Mutating a nanobody against ribosomal protein bL21

The target is bL21, a protein of the large ribosomal subunit, here from Bacteroidota. The site of interest is a set of strands and a neighboring loop, with aliphatic and aromatic side chains interspersed with a few polar ones.

Target sequence: MYVIVEIAGFQYKVYQDRFVYIPRLKQKEGENVTFNRVLLLERSGDVTIGTPFIKKIQVIGKVLSHIKSDKIIVFKKKRRKGYQIKQGHRQKLTKLKIISINME

The binder is a 122-residue nanobody, with CDR1, CDR2 and CDR3 as its binding loops and residues numbered sequentially rather than by an antibody scheme.

Starting sequence: QVQLQESGGGLVQAGGSLRLSCAASGSGFSIILMGWYRQAPGKEREFVATIFSGGKTIYADSVKGRFTISRDNAKNTVYLQMNSLKPEDTAVYYCAVRALPDSIPGLVAVYWGQGTQVTVSS

Co-folded model of the target and the binder:
């Protein structure tokens, strides 16, 4: 079972008890964050698509740490200019653990 | 990077049929789903149909029973068979692909085709 959830303008494929790297959140380490913008649910081969979002699904994540990455240099690209102004700058990320995917 | 090539649009009389195709090319990604959206003049882009890598399909209510989405795994190509076309099906049809880039864990990238015009005359 996984969902595709929108976090900070990006879409992520997430599973319970796994983590993702997302743009830096304001919440501190150990805090829980709830996300309701769920675009897709896959469960045992059955797929539900939101139009645009699936109601009554929420993703609860726990902030594990805040880090800088040397390899993720482009997040939300506004222009097609290759995003060169970020080439030499480390990106601020949050390591987010998916605690639960709640339906209703 | 994923590149999408759409074909199959055109002018058709009401009641007729068209088949759209969209080929995805490139490397360094895993496709989750491929699908079709459409946009009529002055309206918002709307979902039409999608097919998942496992073969499951989902259709908008407005096209169920008339449109069939399918895929050719060997060619990374998705097809939209459109039967019993109505004037309200007139729109630009866009291929869309959701994929997981190998280089960015967990991030889902959305790629769009250029669009192909479908015109259904009464």
């Amino acid at each position: 079972m996984y969902v595709i959830v929108e976090i900070a303008g990006f879409q992520y494929k997430v599973y319970q008890d796994r983590f993702v790297y997302i743009p830096r959140l304001k919440q501190k380490e150990g805090e829980n964050v709830t996300f309701n913008r769920v675009l897709l649910l896959e469960r045992s081969g059955d797929v539900t698509i939101g139009t645009p979002f699936i109601k009554k699904i929420q993703v609860i994540g726990k902030v594990l740490s805040h880090i800088k990455s040397d390899k993720i240099i482009v997040f939300k690209k506004k222009r097609r200019k290759g995003y060169q102004i970020k080439q030499g700058h480390r990106q601020k990320l949050t390591k987010l653990k998916i605690i639960s995917i709640n339906m209703e | 990077q994923v590149q999408l090539q759409e074909s199959g649009g055109g002018l058709v009389q009401a009641g007729g049929s068209l088949r759209l195709s969209c080929a995805a090319s490139g490397s360094g990604f895993s496709i989750i789903l491929m699908g079709w959206y459409r946009q009529a003049p002055g309206k918002e882009r709307e979902f039409v149909a999608t097919i998942f890598s496992g073969g499951k399909t989902i259709y908008a209510d407005s096209v169920k029973g008339r449109f069939t989405i399918s895929r050719d795994n060997a060619k990374n190509t998705v097809y939209l068979q459109m039967n019993s076309l109505k004037p309200e099906d007139t729109a630009v049809y866009y291929c869309a692909v959701r994929a997981l880039p190998d280089s960015i864990p967990g991030l889902v990238a959305v790629y769009w085709g250029q669009g192909t015009q479908v015109t259904v005359s009464s």

Every structure and binding outcome here comes from computation, and none from experiment. Each step mutates the baseline, meaning the best design so far. The first baseline is the starting nanobody, which cannot be placed on the target with confidence.

With L to Q at position 33 in CDR1 and R to Y at position 98 in CDR3, the binder is predicted to bind worse. One mutation makes a hydrophobic position polar and the other removes a positive charge. Neither design docks reliably, so contacts cannot explain the decline. The baseline stays.

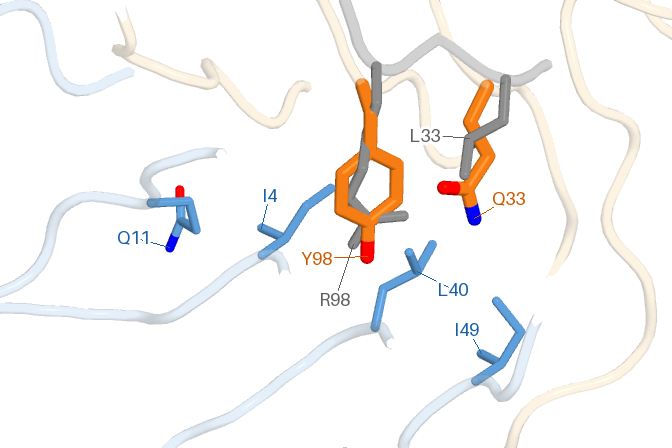
Binder mutations L33Q and R98Y with target I4, Q11, L40 and I49; old side chains are gray, new ones orange and target residues blue. These views use one predicted model apiece and draw its polar contacts as dashes; the discussion ignores those that don't recur across predictions.

Changing V to I at position 108 and V to T at position 110, both in CDR3, is predicted to destabilize the complex. Isoleucine adds a carbon, while threonine swaps a methyl for a hydroxyl. The binding mode remains uncertain, and the pair is dropped.

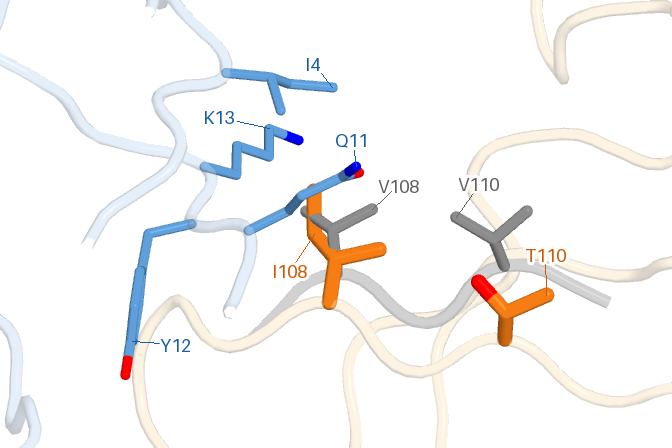
Binder V108I and V110T with target I4, Q11, Y12 and K13.

For I to L at position 58 in CDR2 together with V to I at position 108, the computed change in binding is a decrease. Both mutations preserve hydrophobic character, but there is still no dependable structure to interpret. Neither is kept.

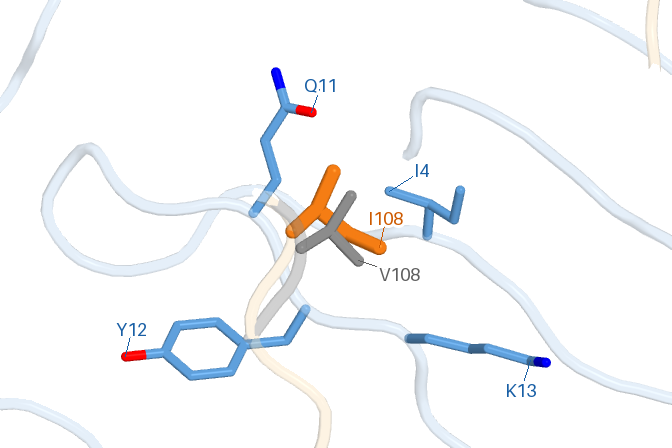
Binder V108I with target I4, Q11, Y12 and K13.

Here L to Q at position 100 and L to W at position 107, both in CDR3, keep predicted binding about steady. Contacts can now be described: binder Q100 grazes target K13, and binder W107 lies against target F10, Y12, V74, F75 and K76. A broad indole ring suits such aromatic surroundings, yet the pair brings no clear gain and the baseline stands.

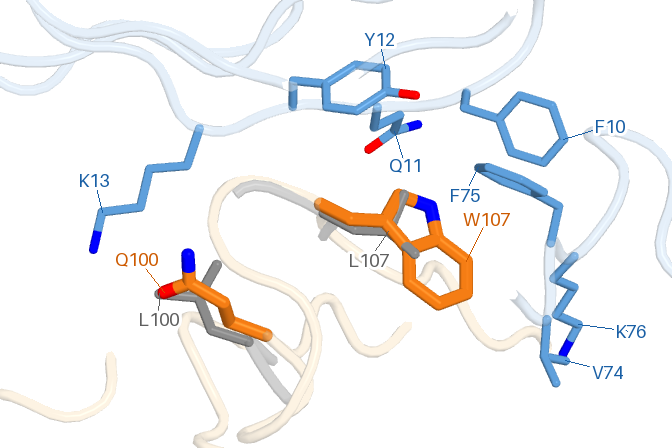
Binder L107W and L100Q with target F10, Y12, K13, V74, F75 and K76.

Introduce T to Y at position 50 in CDR2 and V to T at position 110, and you get essentially no shift in predicted binding. The much larger tyrosine and the more polar threonine leave the nanobody's placement unresolved, so the starting sequence continues.

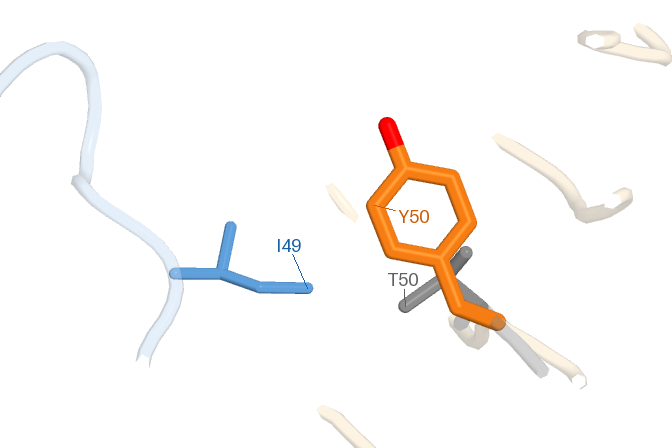
Binder T50Y with target I49.

With F to L at position 52 in CDR2 and V to A at position 110, the binder is expected to bind about as well as before. Binder L52 rests on target V47, a natural pairing of aliphatic side chains, while binder A110 makes no consistent contact. These smaller residues are not adopted.

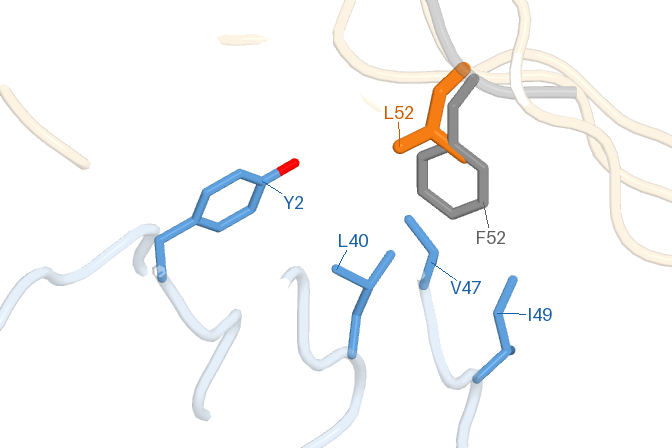
Binder F52L with target Y2, L40, V47 and I49.

Mutating R to T at position 98 and V to H at position 108 destabilizes the modelled complex. CDR3 loses a long charged side chain and trades a hydrophobic one for a polar ring. With no trustworthy placement before or after, the cause is unclear, and the baseline holds.

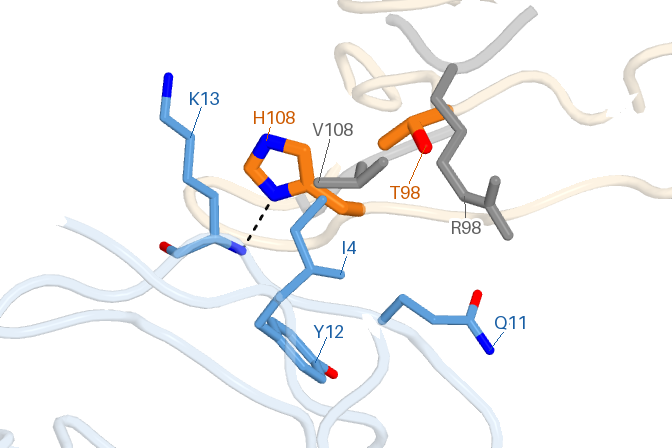
Binder V108H and R98T with target I4, Q11, Y12 and K13.

For G to N at position 106 in CDR3, the predicted change in binding is a large increase. The nanobody now settles into a defined position. Binder N106 hydrogen-bonds to the backbone of target K13 through both its own backbone and its side chain, and packs against target V20. Asparagine's short amide is well suited to meeting a strand's exposed backbone, and replacing flexible glycine may also steady the loop. Because it comes alone, this mutation can take the credit, and it enters the baseline.

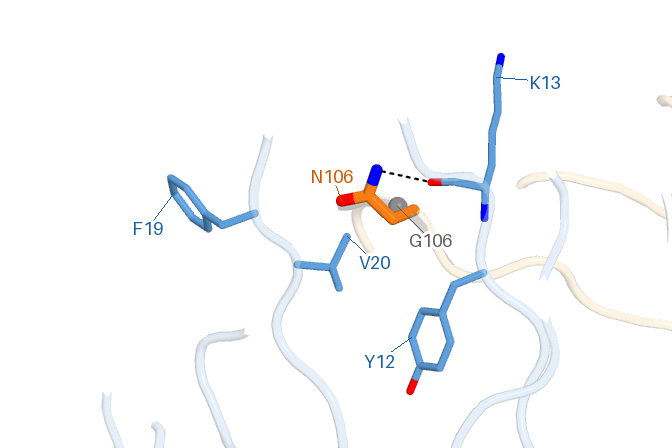
Binder G106N with target Y12, K13, F19 and V20.

Here S to T at position 103 and I to F at position 104, both in CDR3, lower predicted binding. Binder residue 103 has no lasting contact in either form. Binder I104 only brushes target I73, whereas F104 packs against target I73 and F75. The contacts do not explain the loss, but they show that more packing need not mean a better design. The pair is discarded.

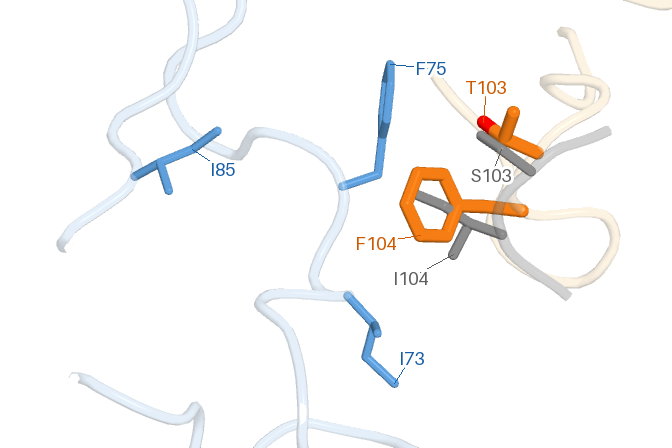
Binder I104F and S103T with target I73, F75 and I85.

Introduce I to V at position 104 alone, and predicted binding hardly moves. The shorter side chain gives up the light touch on target I73, and the nanobody shifts on the target. That touch seems to contribute little. The baseline keeps I104.

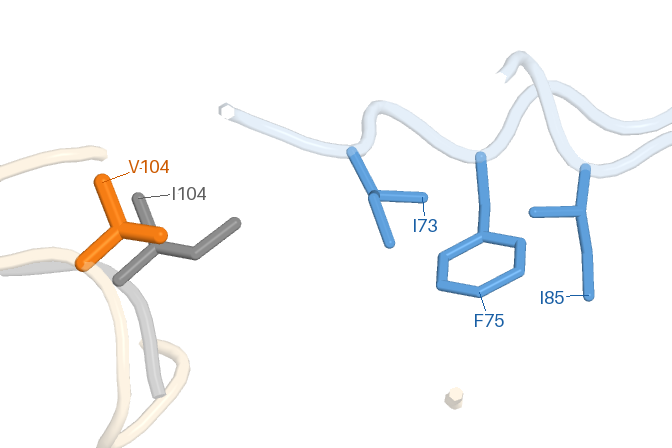
Binder I104V with target I73, F75 and I85.

With R to S at position 98 and V to T at position 108, the binder is predicted to bind far worse. In the baseline, binder R98 hydrogen-bonds to target Q11. Binder V108 pairs its backbone with that same Q11 and packs against target I4, Q11, Y12 and K13. The variant no longer docks reliably. Serine may be too short to reach Q11, and threonine's hydroxyl may sit poorly against target I4, but the effects cannot be separated. Both mutations are left behind.

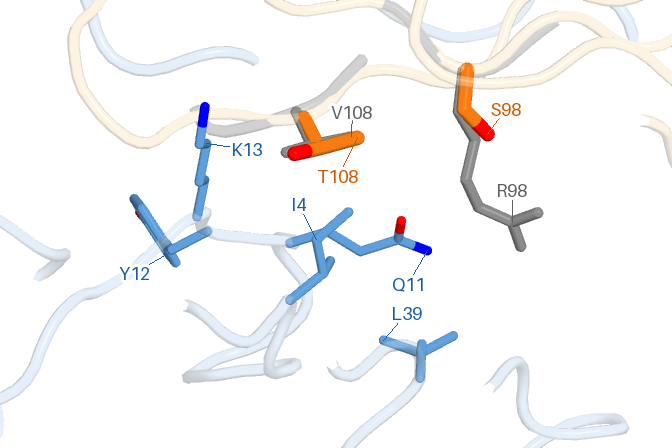
Binder V108T and R98S, laid onto the baseline's pose, with target I4, Q11, Y12, K13 and L39.

Changing R to W at position 98 and N to G at position 106 is predicted to destabilize the complex severely. The side chains that bonded to target Q11 and K13 are gone, and the binding mode is uncertain again. This fits the earlier gain from binder N106, although the tryptophan could contribute too. The baseline is unchanged.

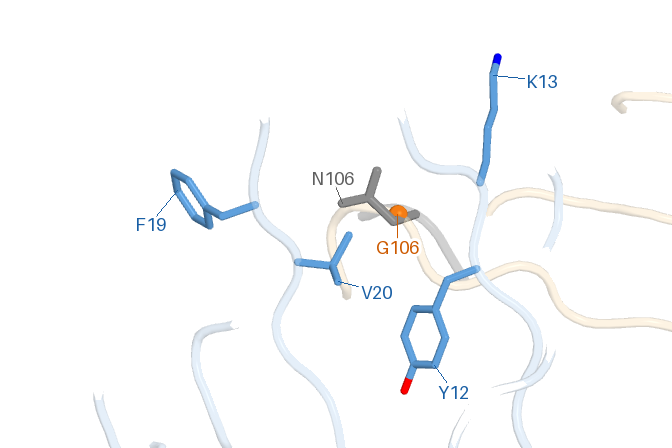
Binder N106G with target Y12, K13, F19 and V20.

For V to I at position 110, the computed change in binding is negligible. Binder V110 just reaches target Q11, and isoleucine packs against it more fully. Extra hydrocarbon beside a polar residue apparently offers little, so valine remains.

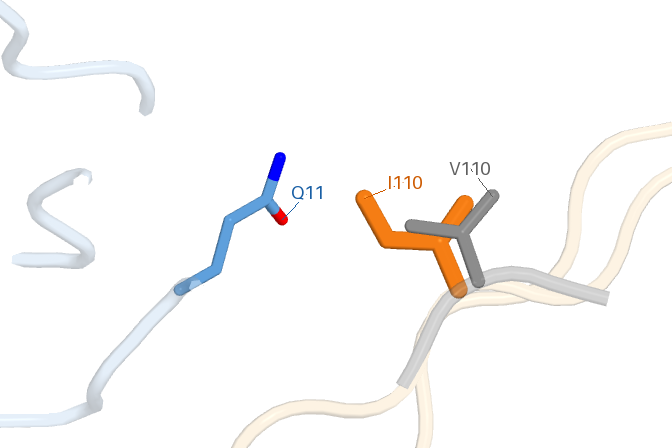
Binder V110I with target Q11.

Here F to H at position 52 and V to I at position 108 raise predicted binding. Binder F52 packed against target L40 and V47. Histidine keeps the V47 contact and adds a hydrogen bond to target Y2, as its ring offers nitrogens that phenylalanine lacks. Binder I108 retains the backbone bond to target Q11 and the packing on I4, Q11 and Y12, though not on K13. The new bond is a plausible source of the gain, but neither mutation is isolated. Both join N106 in the baseline, even though I108 featured in unfavorable pairs on the starting sequence.

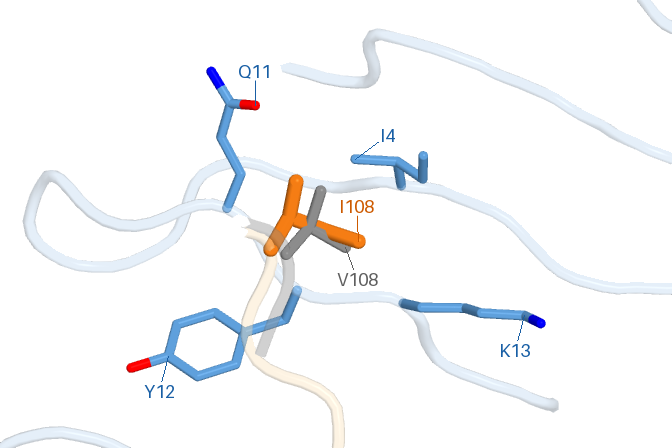
Binder V108I with target I4, Q11, Y12 and K13.

Introduce I to A at position 58 and R to W at position 98, and you get little shift in predicted binding. Binder I58 lay against target I49 and T51, while alanine reaches only I49. Binder W98 skims target Q11 and L39 without arginine's hydrogen bond. Binder T50 also loses its packing on target I49, and binder H52 its bond to target Y2. The contacts do not explain why these losses cost so little, but R98 appears replaceable in this setting. The pair is not carried forward.

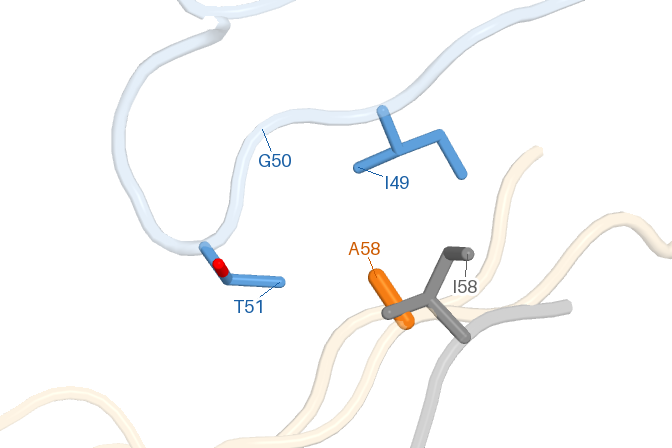
Binder I58A with target I49, G50 and T51.

With H to W at position 52, the binder is expected to bind much the same. Tryptophan gives up the hydrogen bond to target Y2 and packs against target E42 and V47, while binder K56 gains a salt bridge with target D46. The gains may offset the loss, which suggests more than one way to fill this position. H52 stays.

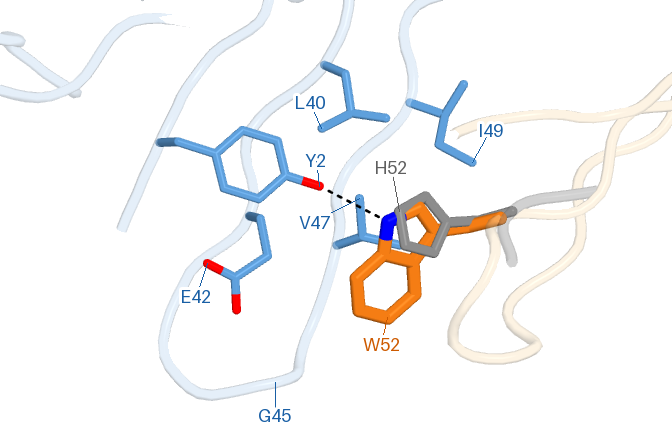
Binder H52W with target Y2, L40, E42 and V47.

Mutating I to M at position 58 and I to Y at position 108 greatly destabilizes the modelled complex. Binder M58 still meets target I49 and T51. Binder Y108 keeps the backbone bond to target Q11 and the packing on I4 and Q11, but loses Y12. The nanobody shifts, bringing its L33 onto target I49 and breaking the bond from its H52 to target Y2. Tyrosine may be too bulky for a spot that accommodates valine or isoleucine, though methionine cannot be ruled out. The baseline holds.

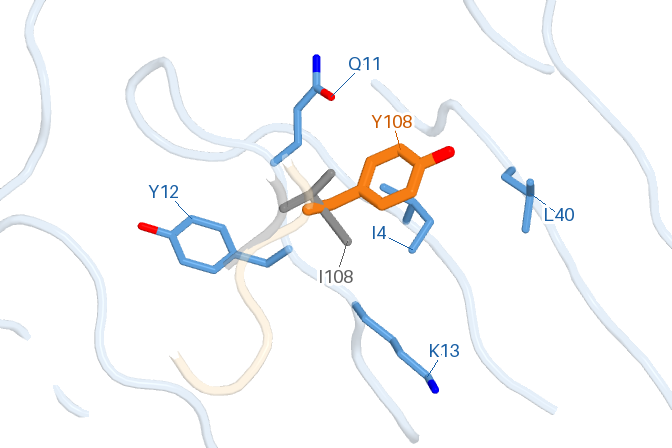
Binder I108Y with target I4, Q11, Y12, K13 and L40.

For V to F at position 110, the predicted change in binding is close to none. Valine's faint contact with target Q11 disappears, and the ring finds no stable partner. Like the isoleucine result, this suggests a position at the margin of the interface. V110 is retained.

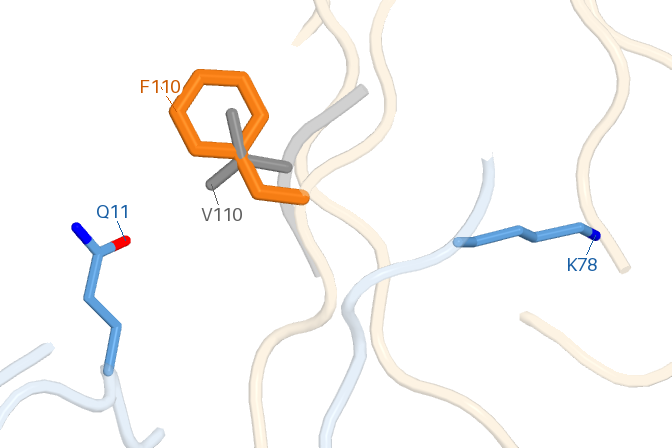
Binder V110F with target Q11 and K78.

Here T to S at position 50 and I to A at position 58 raise predicted binding. Both CDR2 side chains shrink: binder S50 only grazes target I49, where threonine packed against it, and binder A58 keeps I49 but loses target T51. The nanobody shifts, so that its L33 meets target I49, its framework residue F47 meets target P52, and its H52 meets target L40. Binder L107 loses contact with target F75. Trimming may let the neighboring residues seat more closely, but the credit belongs to the pair, which becomes part of the baseline.

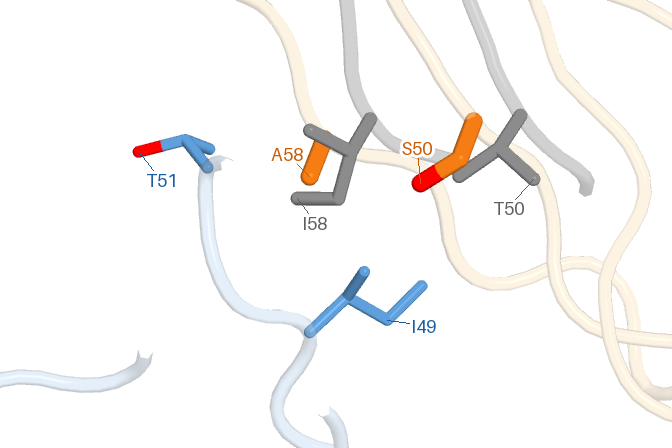
Binder I58A and T50S with target I49 and T51.

The best design overall carries T50S, F52H, I58A, G106N and V108I. It is predicted to bind far better than the start, with a confidently modelled interface.

Final sequence: QVQLQESGGGLVQAGGSLRLSCAASGSGFSIILMGWYRQAPGKEREFVASIHSGGKTAYADSVKGRFTISRDNAKNTVYLQMNSLKPEDTAVYYCAVRALPDSIPNLIAVYWGQGTQVTVSS

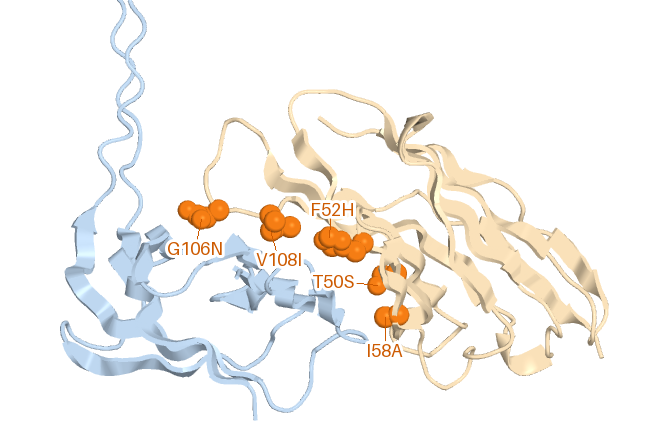
The whole final complex, with the target pale blue, the binder pale orange and side chains that differ from the start as orange spheres.

Against this target, the predictions favor a CDR3 that hydrogen-bonds to the strand backbone at target Q11 and K13. Asparagine at binder position 106 has the clearest support. Position 108 seems to want a medium-sized aliphatic side chain against target I4 and Y12, with binder I32 also covering I4 and binder L107 lying on target F10 and Y12. Binder R98 adds a hydrogen bond to target Q11 and packing on L39, although a variant with tryptophan there holds its ground.

On the patch formed by target L40, V47, I49, T51 and P52, the predictions favor packing from binder L33, F47 and K56, with small residues together at positions 50 and 58. Position 52 suits a ring on target V47, either histidine bonding to target Y2 or a larger tryptophan. The models argue against glycine at binder position 106 and, less firmly because those mutations came in pairs, against polar or bulky aromatic residues at 108. Enlarging binder position 104 or 110 simply to add contact brings no predicted benefit in the variants tried.